Engineer: The target is a DUF6980 domain-containing protein from Alphaproteobacteria: MNEKREFCLSERCHLTRSNSGAGHDTRFDEYFIPMDAHGVVRQQLFFCLWCGAKLPVSHRDEWFDKLEAMGIDPMHQDVPEEFKTDVWRTKKS

The starting minibinder has 67 residues: SIYKIVKKYFSGPLSVDVNFEFDKNGNPYLLIKVFDLKTGRPKGYLIFSLKKEEVIEEKKFKEKYYQ

The predicted pose of the binder on its target:
């Protein structure tokens, strides 16, 4: 039994299950519901639809800021592998 | 459709996040955030009034390009 509302973001919460219908962009830690068949139009989620826990704030701006500080332009260059997943924001520096 | 509306203001392949909201007077609108599809870079946003059924605000973020 998890102890807090944080358990909603655990493997036991329906939002984190692969069959929940919700999408997760792991780079930015953003959650969404696709609104079209191709997933390019999305309803952004700020709270879990099942337990109501507040979801993490997007890391999208930080992602671009860190790459810029490294001299990398993702429009024209491949990004480091850690920036293709959540590793860039979850590993210790 | 929302994608067709967005394409009137932004070019290239796009990703779009939409939120349904109310202004202080109770009028419903959509906050439509626009991103570059490949990189995810924010390009701007639109405010679409559901009462007026039209875009009432547009913001495009600046990008620097070298040619």

Where do they meet?

Analyst: The binder's first strand pairs with the target backbone at Val40 and Arg42, and its helix rests against target Val40 and Val41. Its second strand and the following loop cover target Arg60, Phe64, Pro74 and Met75. All structures and outcomes here are computed rather than measured.

Engineer: Binder loop residue Tyr65 has no lasting target contact. Does p.Tyr65Met weaken binding?

Analyst: No, predicted binding looks unaffected. Methionine makes no lasting contact either, which probably explains it. Tyr65 stays.

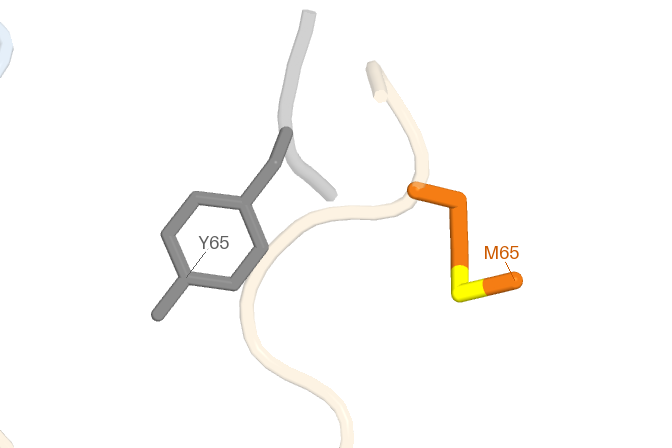
The p.Tyr65Met site, with the old side chain gray and the new orange; target residues, blue in close-ups, are too distant to appear. Here and below, any dashes link polar atoms that lie close in one sampled model; the text follows the consensus of the predictions, so the two can differ.

Engineer: Binder Asn19, on the first strand, hydrogen-bonds to target Gln43 and touches Phe46. Is the p.Asn19Met variant tighter or looser than the starting design?

Analyst: Looser, by prediction, so Asn19 stays. No reliable bound arrangement emerges, but methionine cannot replace the amide's hydrogen bonding, which may matter.

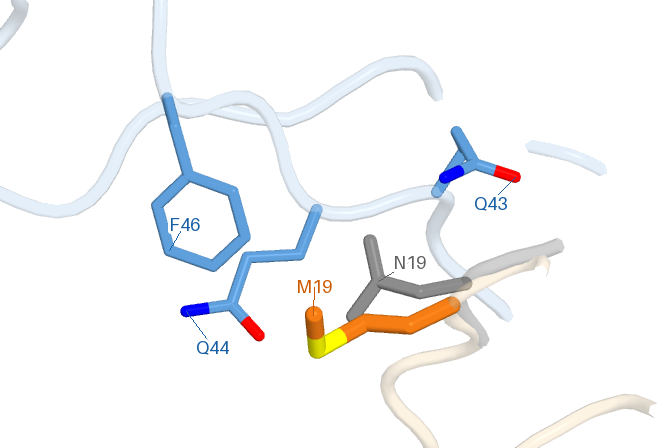
Substitution p.Asn19Met beside target Gln43, Gln44 and Phe46.

Engineer: Next along, binder Phe20 only grazes target Gln43. True or false: p.Phe20Gln would boost affinity.

Analyst: True, predicted affinity rises, and this becomes the current lead. Gln20 itself holds no persistent contact. Binder Asn19 gains a hydrogen bond to the target's Gln44 backbone, while binder Val18 loses contact with target Met35 and its backbone bond to Gln43. The benefit may come indirectly, from the strand settling differently.

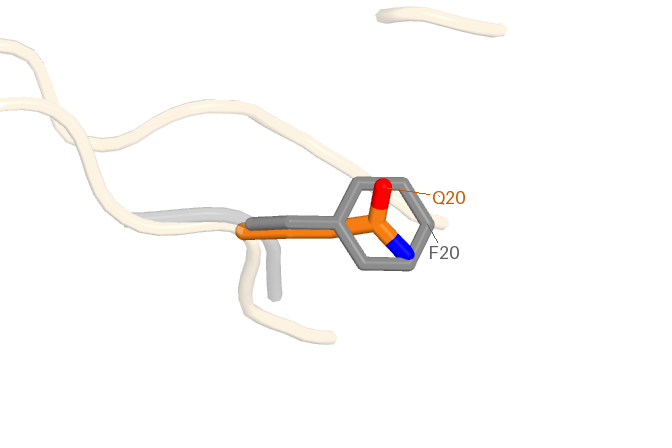
Substitution p.Phe20Gln, with no target residue near enough to show.

Engineer: Binder Val16, in the same strand, pairs backbones with target Val40 and Arg42 and leans against Val41. Tell me what p.Val16Glu does to affinity.

Analyst: It lowers predicted affinity sharply, and Val16 stays. The variant cannot be placed with confidence. Burying a charge against the target's nonpolar Val41 is plausibly costly.

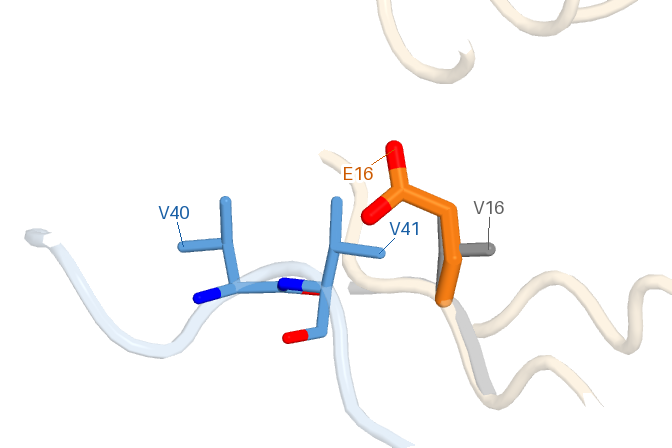
Substitution p.Val16Glu overlaid on the earlier pose, with target Val40 and Val41.

Engineer: Binder strand residue Asp17 forms a salt bridge with target Arg42 but lies near the negative Glu30. Does p.Asp17Arg weaken binding?

Analyst: Yes, greatly, in the prediction, so it is dropped. There is no dependable structure, but arginine may trade attraction to target Arg42 for repulsion.

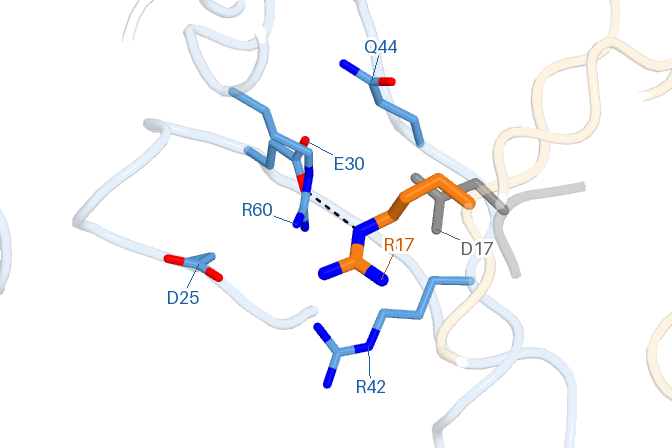
Substitution p.Asp17Arg among target Glu30, Arg42, Gln44 and Arg60.

Engineer: Take that same aspartate between target Glu30 and Arg42. Relative to the current lead, is p.Asp17Tyr tighter or looser?

Analyst: Much tighter, as modelled, and it becomes the current lead. Tyrosine hydrogen-bonds to target Glu30 and lies against Glu30, Phe32, Arg42 and Gln44. Binder Ser15 also meets target Val40. Relieving repulsion and covering this surface with a ring probably outweigh the lost salt bridge.

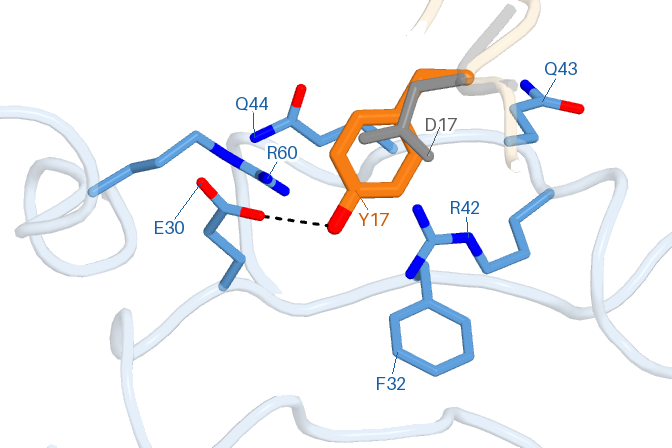
Substitution p.Asp17Tyr among target Glu30, Phe32, Arg42 and Gln44.

Engineer: Back to binder Val16, against target Val41. True or false: p.Val16Gly would boost affinity.

Analyst: False; computed affinity falls, so valine remains. The backbone bonds survive, but both this position and binder Tyr3 lose target Val41. Strand pairing apparently benefits from side-chain packing, and glycine's flexibility may add a cost.

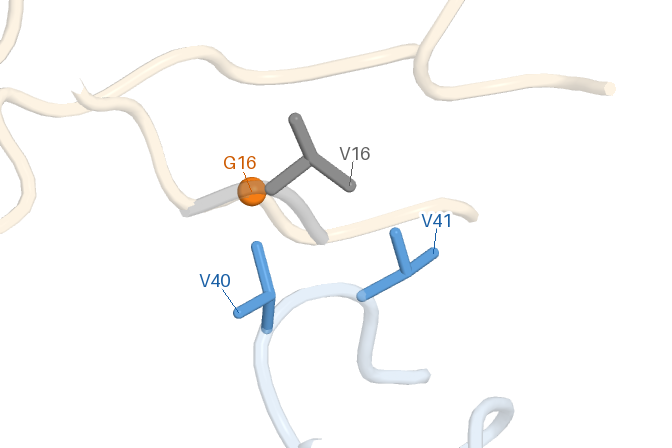
Substitution p.Val16Gly beside target Val40 and Val41.

Engineer: Binder Ser15, on the first strand, touches target Val40. What does p.Ser15Gln do to affinity?

Analyst: It lowers predicted affinity and is not kept. Glutamine hydrogen-bonds to the target backbone at Gly39 and Val40 and touches Val40 and Arg42. Binder Tyr17 gains a hydrogen bond to target Arg42 but loses packing against Glu30. That loss may count, though the contacts give no clear explanation.

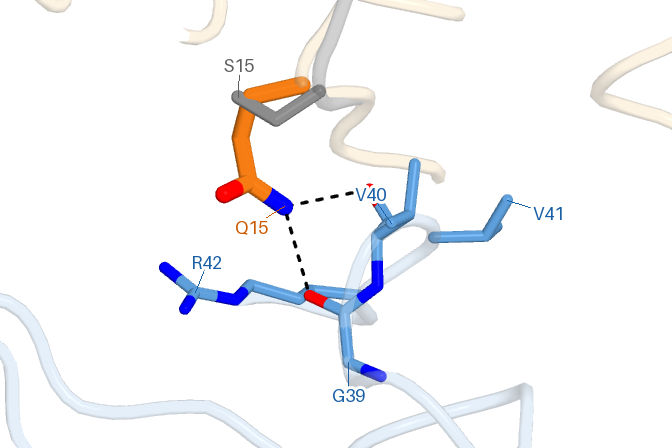
Substitution p.Ser15Gln beside target Gly39, Val40, Val41 and Arg42.

Engineer: The binder's loop residue Arg41 rests on target Phe64. Does p.Arg41Leu weaken binding?

Analyst: No, modelled binding is about level, and arginine stays. Leucine touches target Phe64 and Met75, and binder Thr39 gains a backbone hydrogen bond with target Arg27. Arginine's hydrocarbon stem may already serve this nonpolar patch adequately.

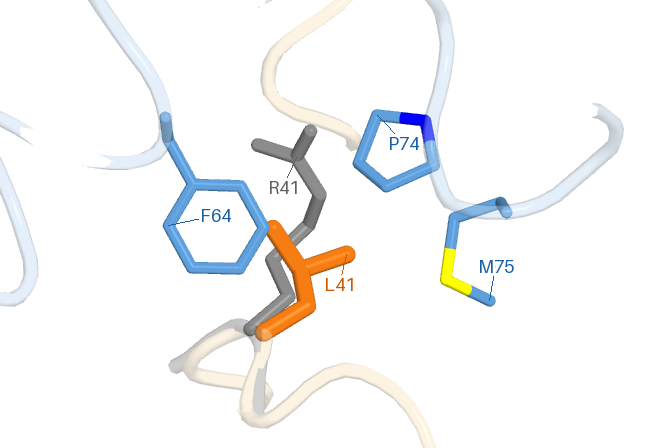
Substitution p.Arg41Leu near target Phe64, Pro74 and Met75.

Engineer: Binder Tyr17 spans target Glu30, Phe32, Arg42 and Gln44. Is the p.Tyr17Thr variant tighter or looser than the current lead?

Analyst: Far looser, by prediction, so tyrosine stays. Threonine merely brushes target Arg42 and Gln44. Although it suits strands, it seems too short to replace the ring or reach target Glu30.

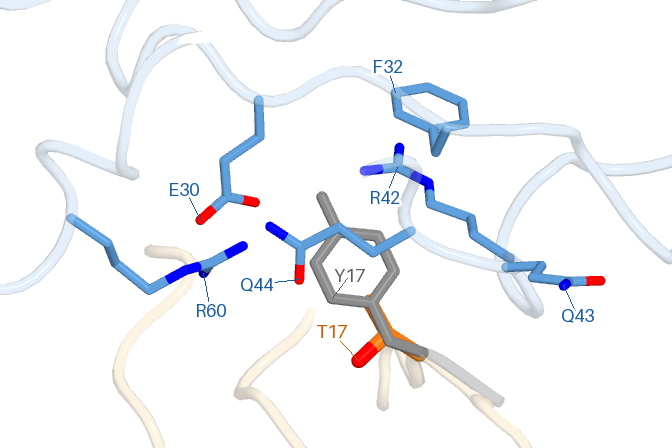
Substitution p.Tyr17Thr among target Glu30, Phe32, Arg42 and Gln44.

Engineer: Binder Val16 still sits against target Val41. True or false: p.Val16Ala would boost affinity.

Analyst: False; expected affinity drops, and valine stays. Backbone pairing persists, but alanine loses target Val41. Binder Tyr3 shifts from target Val41 to His38, binder Val18 picks up target Val41, and binder Ser15 loses target Val40. A methyl group appears too small, despite these adjustments.

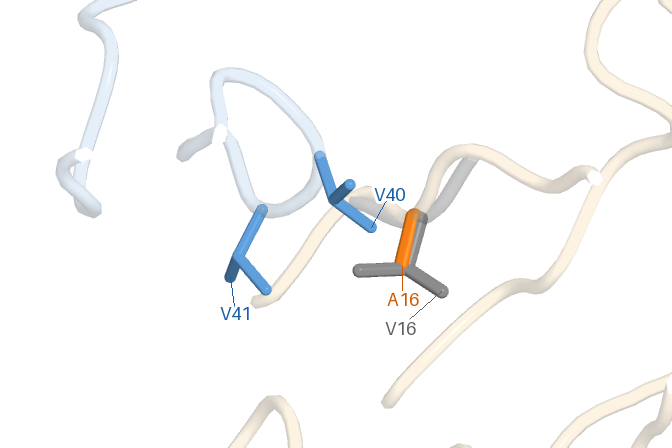
Substitution p.Val16Ala beside target Val40 and Val41.

Engineer: Return to binder Ser15, touching target Val40. Tell me what p.Ser15Tyr does to affinity.

Analyst: It raises predicted affinity, making this the current lead. Tyrosine lies against target Val40 and Arg42 and hydrogen-bonds to Arg60. Binder Asp36 now meets target Met75, and binder Lys38 and Thr39 gain backbone hydrogen bonds with target Arg27. Bridging the target's strand and helix may help seat the binder's loop.

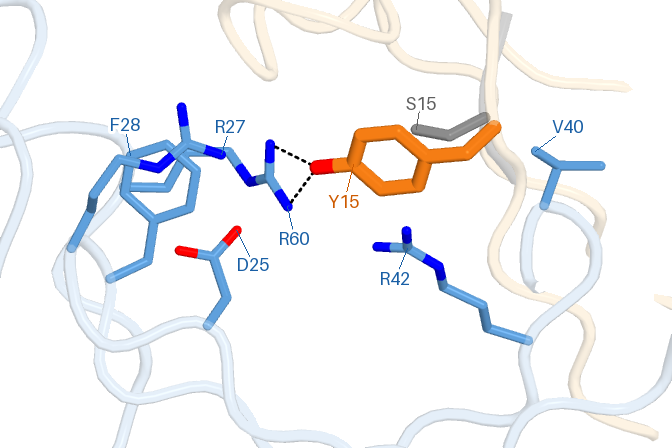
Substitution p.Ser15Tyr among target Arg27, Val40, Arg42 and Arg60.

Engineer: Binder Lys38 makes that loop backbone bond with target Arg27. Does p.Lys38Asp weaken binding?

Analyst: Yes, it is predicted to, so lysine stays. Aspartate only skims target Arg27, and the bond is gone. An opposite charge apparently cannot make up for it.

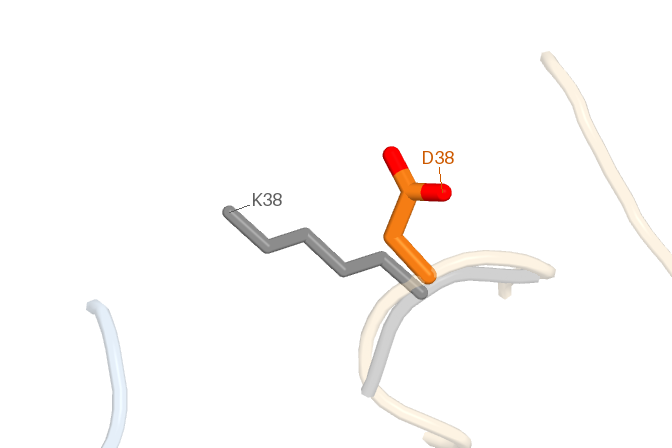
Substitution p.Lys38Asp, with the earlier binder overlaid on the new pose and no target residue in range.

Engineer: Binder Phe35, on the second strand, lies against target Arg60. Is p.Phe35Trp tighter or looser than the current lead?

Analyst: Looser, as computed, so Phe35 stays. Tryptophan still touches target Arg60, but binder Pro42 no longer does. The larger ring may crowd its neighbour away.

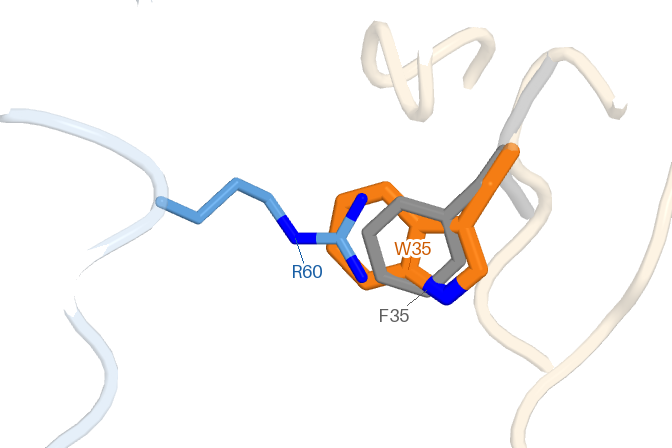
Substitution p.Phe35Trp beside target Arg60.

Engineer: On that strand, binder Asp36 touches target Met75. True or false: p.Asp36Arg would boost affinity.

Analyst: False; predicted affinity stays about level, and aspartate is retained. The new arginine keeps contact with target Met75, while binder Arg41 loses it. Charge seems to matter little here.

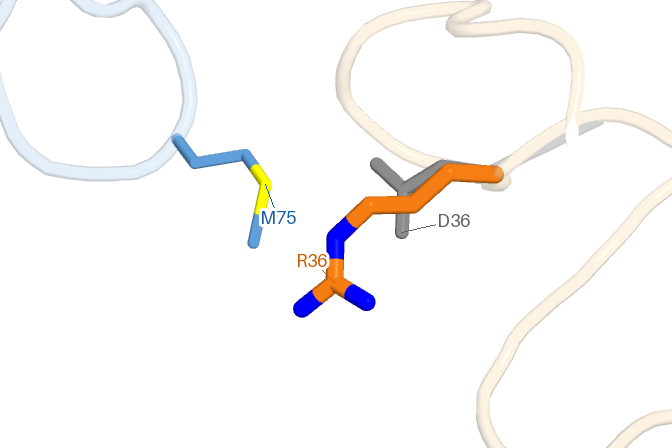
Substitution p.Asp36Arg beside target Met75.

Engineer: Binder Tyr15 covers target Val40 and Arg42 and bonds to Arg60. What does p.Tyr15Lys do to affinity?

Analyst: It lowers modelled affinity steeply, so tyrosine stays. Lysine still touches target Val40 and Arg42, but loses the Arg60 bond and brings positive charge beside Arg42. Binder Val16 loses target Val41, and binder Lys38 loses its bond with target Arg27. Repulsion probably compounds the missing ring.

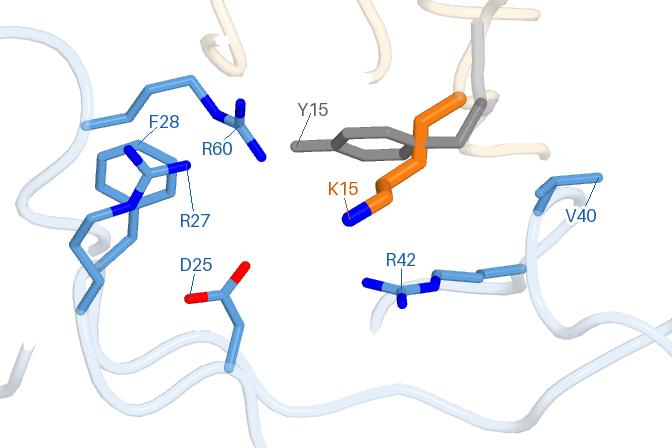
Substitution p.Tyr15Lys among target Arg27, Val40, Arg42 and Arg60.

Engineer: Binder Tyr17 hydrogen-bonds to target Glu30 and covers Phe32, Arg42 and Gln44. Does p.Tyr17Arg weaken binding?

Analyst: Yes, the predicted loss is large, and tyrosine stays. Again, arginine here yields no trustworthy placement. Losing the ring and approaching the target's positive Arg42 likely outweigh any attraction to Glu30.

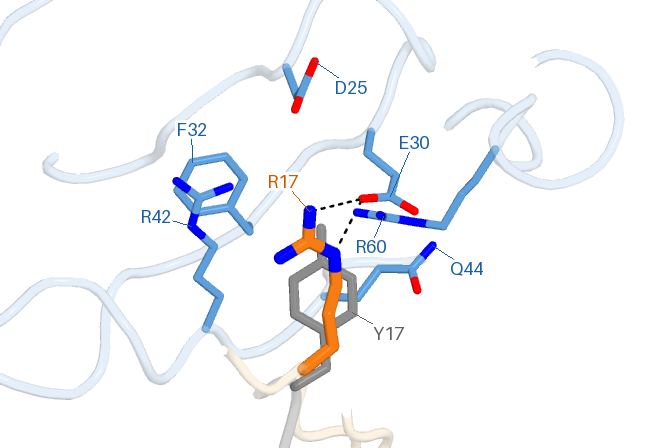
Substitution p.Tyr17Arg among target Glu30, Phe32, Arg42 and Arg60.

Engineer: Which design comes out best overall?

Analyst: The one carrying p.Phe20Gln, p.Asp17Tyr and p.Ser15Tyr: SIYKIVKKYFSGPLYVYVNQEFDKNGNPYLLIKVFDLKTGRPKGYLIFSLKKEEVIEEKKFKEKYYQ

Its interface is confidently modelled, and its predicted binding is far better than the starting design's.

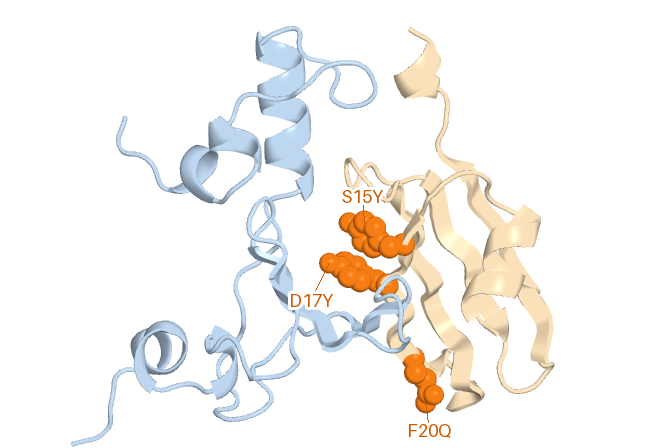
The final complex, with the target pale blue, the binder pale orange and the changed side chains as orange spheres.

Engineer: What does this target want from a binder?

Analyst: The predictions favor a strand that pairs with the target's Val40 and Arg42 backbone through binder Val16 and Val18. Position 16 does best with valine's nonpolar bulk against target Val41. On either side, tyrosines at 15 and 17 combine broad packing with hydrogen bonds to target Arg60 and Glu30, respectively. Further along the binder, asparagine is preferred to methionine at 19, and glutamine to phenylalanine at 20.

Around that strand, they favor keeping binder Phe35 against target Arg60 and the loop's backbone bonds with target Arg27. Binder positions 36, 41 and 65 tolerate the substitutions tried. The predictions argue against tryptophan at 35, aspartate at 38, a small or acidic residue at 16, and especially a short side chain at 17 or positive charge at 15 or 17, beside target Arg42.